# Antibody mutations against a Salmonella Icd-like protein

An arginine on a helix of the target, the host cell division inhibitor Icd-like protein of Salmonella enterica, meets both chains of the starting antibody Fv. All structures and outcomes here are model predictions, untested by experiment.

Target: MRNNRPCFVWRFFSCQQSTYHTVTATSEREARAQLPDAPCLFAARIRVEGCAMFKIIVTSTDHATGCTTRVTLRQTYKTLKGAEKAAQRLAYVCSPDGRTITFTRDADVQEVRHA

Starting design: VH: EVQLVQSGPELKKPGASVKVSCKASGYTFTSSRLNWVRQAPGQGLEWMGWIDPKDSETTYADDFKGRFVFSLDTSVSTAYLQISSLKAEDTAVYYCERLGPPNNWGQGTLVTVSS VL: DIQVTQSPSSLSASVGDRVTITCITSTDVDLDINWYQQKPGKVPKLLISGTDFLRPGVPSRFSGSGSGTDFTLTISSLQPEDVATYYCLQDRDETDTFGQGTKVEIK

HC and LC mark the binder's heavy and light chains; residues without a chain label, such as that arginine, R89, are the target's. Numbering is sequential along each chain. Each candidate is built from the incumbent, the best design so far.

1. Q: Where does the candidate with HC G100H, LC N34D and LC R55Y stand against the incumbent? A: Far behind, by prediction. Originally, HC G100 grazes Q88, LC N34 grazes R89 and LC R55 rests against Y92. The candidate cannot be placed reliably, so its contacts are unknown and no single mutation takes the blame.

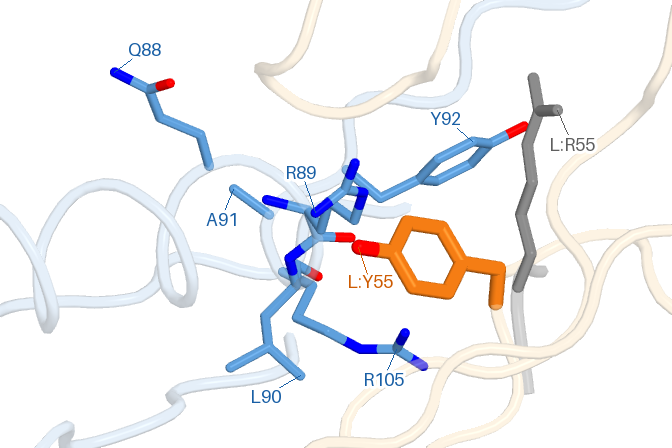
LC R55Y is overlaid on the earlier pose near R89 and Y92, with the old side chain gray, the new orange and target residues blue. Here and below, any dashes link polar atoms that lie close in one sampled model; the text counts only contacts that most of the models share.

2. Q: Do HC N35W and HC P101S strengthen or weaken the grip? A: They are predicted to weaken it. HC N35 lies at the edge of R89, and HC P101 leans on A91. Tryptophan may crowd the site or serine loosen CDR-H3, but there is no dependable pose to check.

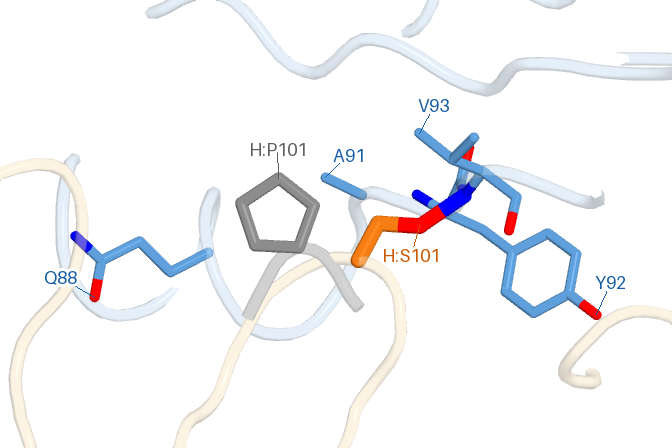
HC P101S is shown near A91 and Y92.

3. Q: Gain, loss or no change from HC L99M and HC G100F? A: A large predicted loss. These CDR-H3 positions start out against R89 and just within reach of Q88, respectively. The new arrangement is uncertain, though a ring may not fit where glycine sits.

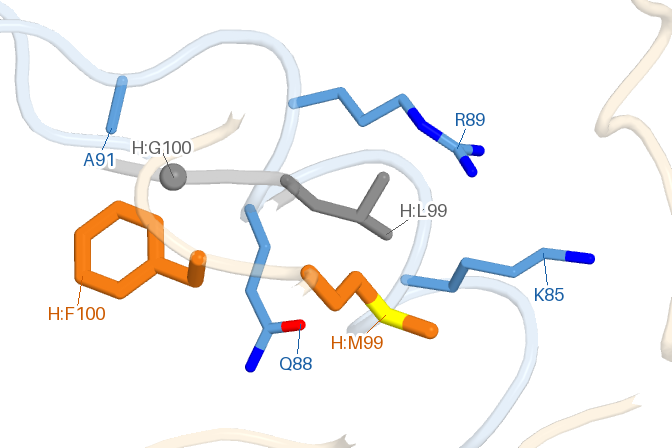
HC L99M and HC G100F appear with Q88 and R89.

4. Q: Where do HC G100H, LC R55L and LC R92H leave the candidate? A: Far behind in the model. Besides the glycine, they replace arginines that touch Y92 and hydrogen-bond to the T76 backbone. No trustworthy pose emerges. Every candidate replacing HC G100 fares very poorly, suggesting a need for its small size or flexibility, though none isolates it.

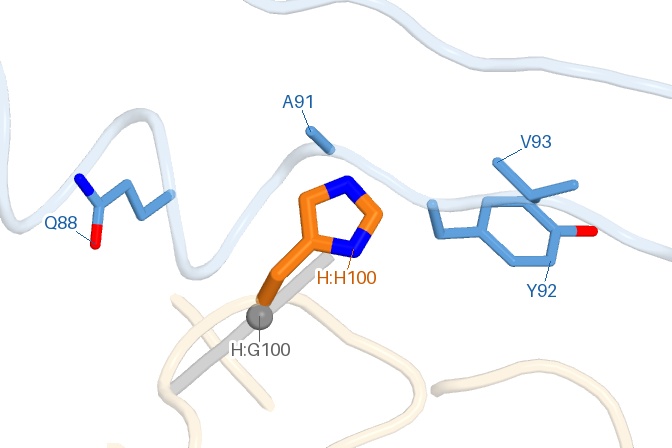
HC G100H is drawn with Q88, A91 and Y92.

5. Q: Does LC S49M tighten or loosen the grip? A: It loosens the modelled grip. This framework serine hydrogen-bonds to the R89 backbone and touches L90. Methionine lies against both residues but lacks the hydroxyl for that bond, and the salt bridge from HC E97 to R89 also disappears. The lost polar contacts probably outweigh the packing.

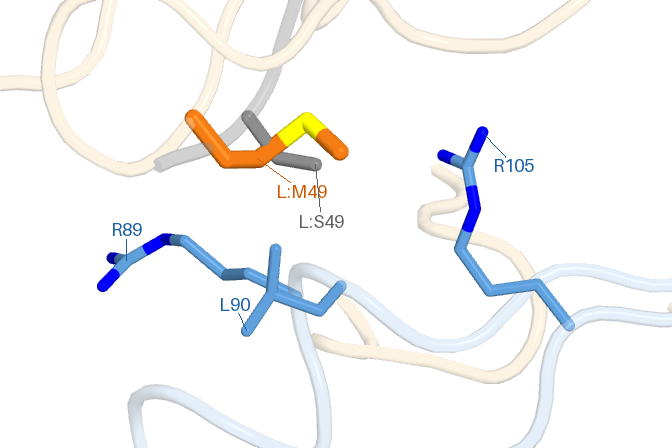
LC S49M is shown with R89, L90 and R105.

6. Q: Gain, loss or no change from HC R33Q? A: A predicted gain, making this the incumbent. The CDR-H1 arginine holds a positive charge near K81 and K85. Glutamine keeps the hydrogen bond to the K81 backbone, the packing against K85 and the backbone bond to Q88, so relief of repulsion is the likely benefit. Elsewhere, LC D30 gains a salt bridge to R74 while HC E57 loses one to K81.

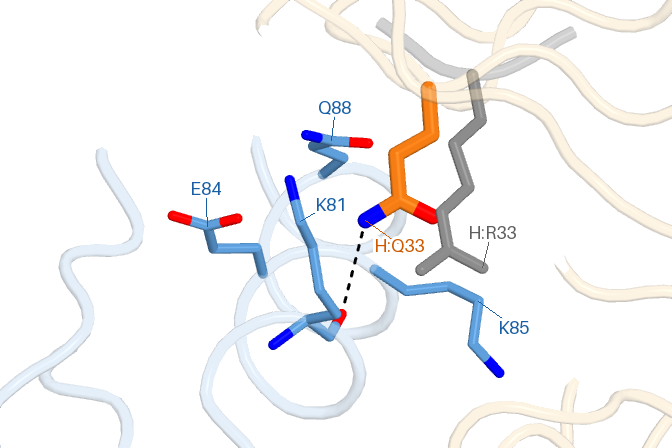
HC R33Q appears with K81, K85 and Q88.

7. Q: Where does the candidate with HC Q33I, LC L31Y and LC L54Y stand? A: Ahead by prediction, and all three carry forward. HC I33 keeps the backbone bond to Q88 but gives up glutamine's contacts with K81 and K85, while HC W50 settles against K85. LC Y31 retains packing against R74 and Q75 and adds a hydrogen bond to R74. LC Y54 bonds through its backbone to R105, where the incumbent's leucine has no stable contact. The credit cannot be divided.

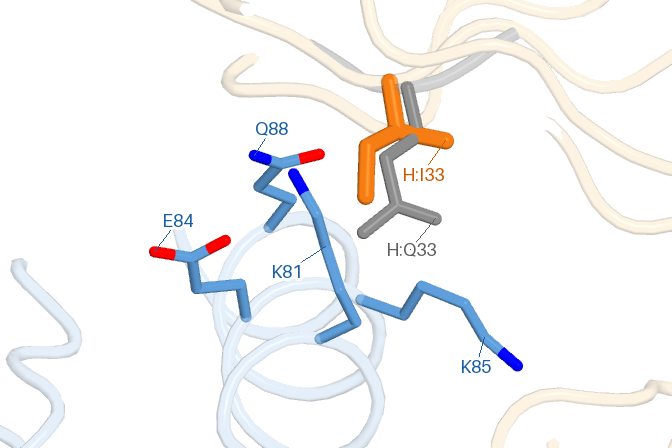
HC Q33I is drawn with K81, K85 and Q88.

8. Q: Do LC S49D and LC D91T strengthen or weaken the grip? A: They weaken it in the model. LC D49 still touches L90 but loses the bond to the R89 backbone. LC T91 hydrogen-bonds to K85 and R89, replacing a salt bridge to R89. Neutral bonds may be a poor substitute for that charge pairing, though either mutation could be responsible.

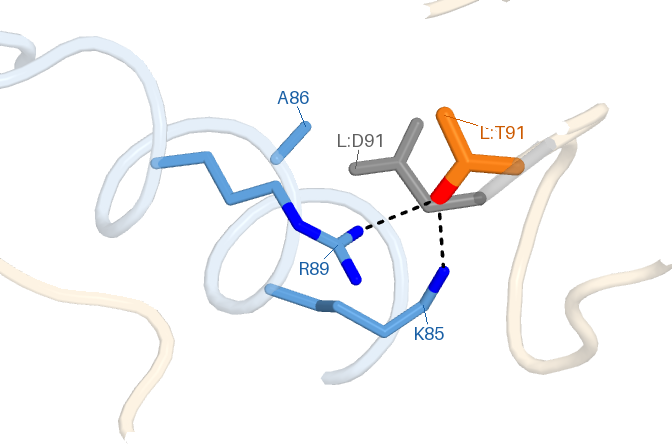
LC D91T is shown with K85, A86 and R89.

9. Q: Gain, loss or no change from LC F53L and LC E94G? A: A computed loss. The phenylalanine spans L73, L90 and R105, whereas leucine here reaches only R105. LC E94 hydrogen-bonds to T79 and K85 and lies against T79 and K81; glycine merely brushes G82 and K85. Both smaller residues cover less of the target, a plausible cause.

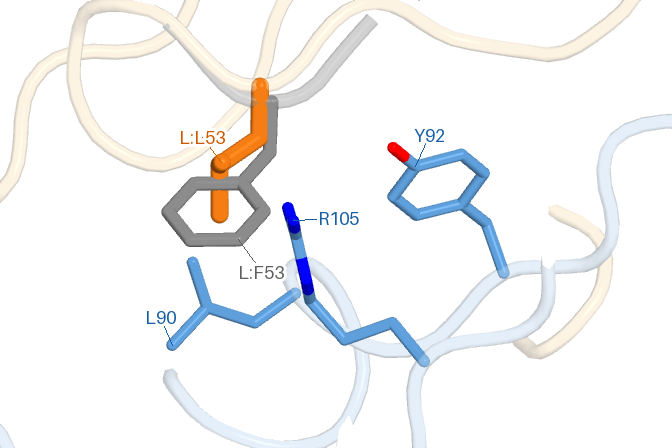
LC F53L appears near L90 and R105, with the old binder overlaid on the new pose.

10. Q: Where do LC R55V and LC D96S place the candidate? A: Behind the incumbent, by prediction. LC R55 hydrogen-bonds to the backbone of R89, L90 and A91 and rests on Y92, while the short valine makes no lasting contact. Serine gives up the salt bridges from LC D96 to K85 and R89. A new bridge from LC D91 to K85 apparently cannot compensate.

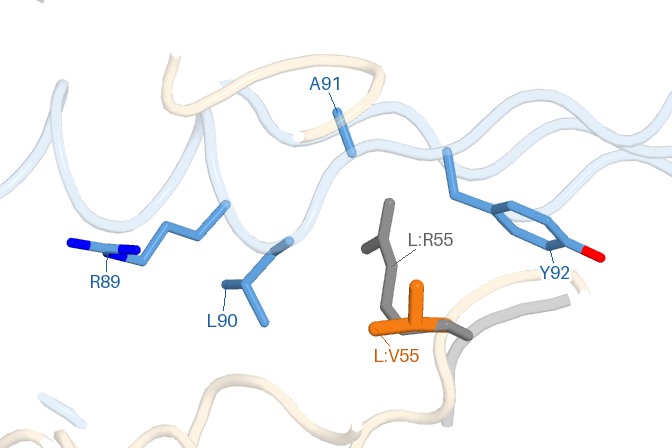
LC R55V is drawn with R89, L90, A91 and Y92.

11. Q: Do HC N103H and LC D30G tighten or loosen the grip? A: They are expected to tighten it, and both join the incumbent. HC position 103 has no persistent target contact before or after, and glycine drops the packing of LC D30 against Q75. LC R92 now meets Q75, while HC E97 loses a salt bridge to R89. These contacts do not readily explain the improvement.

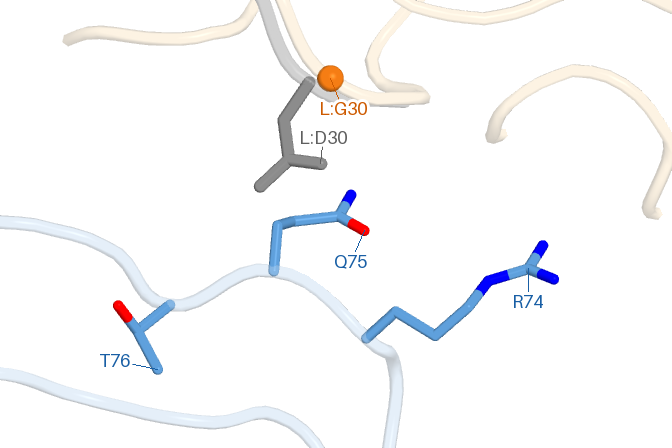
LC D30G is shown with R74, Q75 and T76.

12. Q: Gain, loss or no change from HC S31N? A: Essentially no predicted change, so the incumbent stays. Serine and asparagine both only skim Q88, which suggests that this CDR-H1 side chain contributes little.

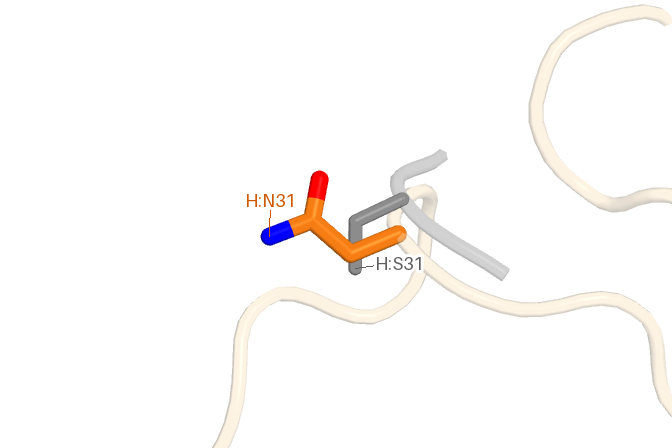
HC S31N appears with no target residue near enough to draw.

13. Q: Where does the candidate with HC N35D, HC L99I and LC D93G stand? A: Behind in the model. HC D35 turns a glancing contact with R89 into a salt bridge, and HC I99 adds Q88 to leucine's contacts with K85 and R89. However, LC G93 loses the backbone bond to K85, and neighbouring LC E94 lets go of T79. A more flexible CDR-L3 may cost more than the new contacts supply.

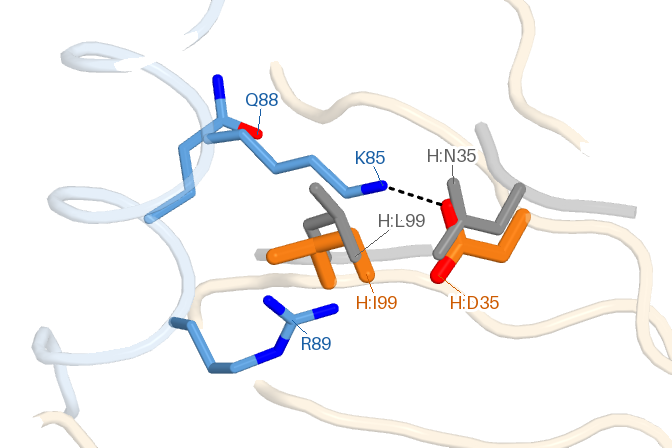
HC L99I and HC N35D are drawn with K85, Q88 and R89.

14. Q: Do HC L99V, LC F53L and LC R92L strengthen or weaken the grip? A: They greatly weaken the predicted grip. HC V99 keeps R89 but trades K85 for Q88. LC L53 this time holds L73 and L90 and misses R105, again covering less than the ring. LC L92 loses the bond to the T76 backbone and most contact with Q75, which LC Y31 and LC D32 also release. The damage may be cumulative.

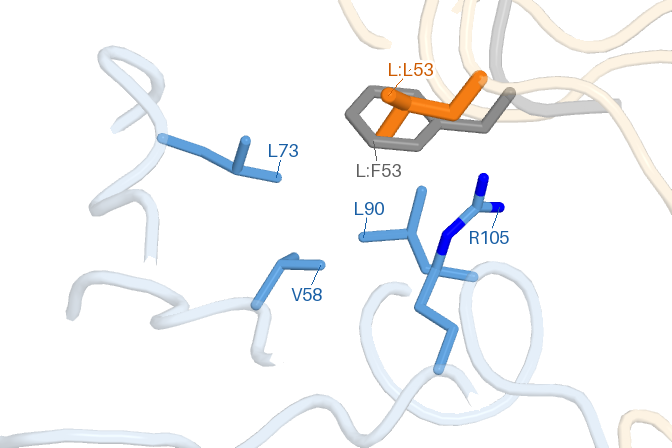
LC F53L is shown with L73, L90 and R105.

15. Q: Gain, loss or no change from LC D91W? A: A predicted loss. Tryptophan presses against A86, R89 and L90 but removes the salt bridge to R89, and LC S49 loses touch with L90. Consistent with the threonine candidate, this position seems to prefer a negative charge.

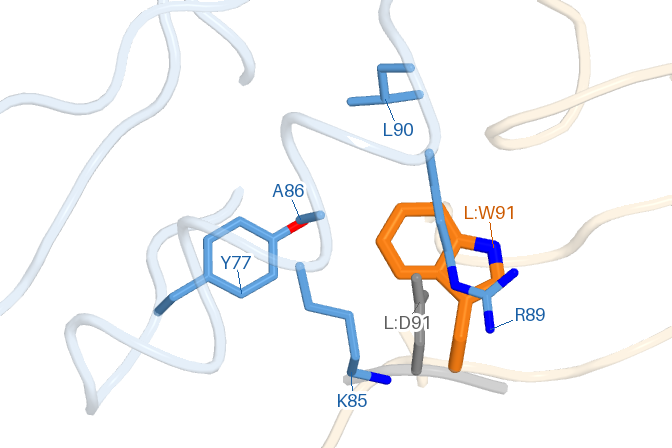
LC D91W appears with A86, R89 and L90.

The best design overall is candidate 11, which differs from the start by HC R33I, HC N103H, LC D30G, LC L31Y and LC L54Y. It is predicted to be far better than the start, with moderate confidence in its modelled interface.

Final design: VH: EVQLVQSGPELKKPGASVKVSCKASGYTFTSSILNWVRQAPGQGLEWMGWIDPKDSETTYADDFKGRFVFSLDTSVSTAYLQISSLKAEDTAVYYCERLGPPHNWGQGTLVTVSS VL: DIQVTQSPSSLSASVGDRVTITCITSTDVGYDINWYQQKPGKVPKLLISGTDFYRPGVPSRFSGSGSGTDFTLTISSLQPEDVATYYCLQDRDETDTFGQGTKVEIK

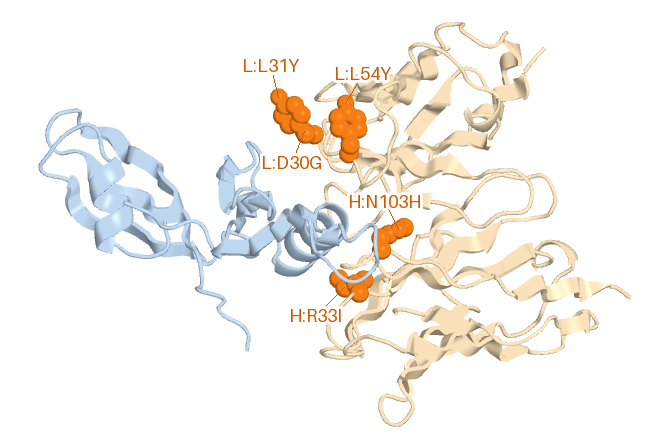
The final complex shows the target in pale blue, the binder in pale orange and side chains that differ from the start as orange spheres.

What does this target want from a binder? The predictions favor acidic side chains facing its basic helix: LC D91 at R89, LC D96 at K85 and R89, and HC D52 and HC D55 at K81. Beside those lysines, they prefer a neutral residue to arginine at HC position 33.

They also appear to favor a small hydrogen-bond donor at LC position 49 and a long one at LC position 55, both reaching the target backbone, and an aromatic ring at LC position 53 spanning L73, L90 and R105. LC R92, LC D93 and LC E94 look worth keeping for their contacts with Q75, T76, T79 and K85, although much of this evidence comes from combined mutations.

The predictions argue against bulky replacements for HC G100, glycine at the contacting CDR-L3 positions tried, and trading polar bonds to R89 for hydrophobic bulk.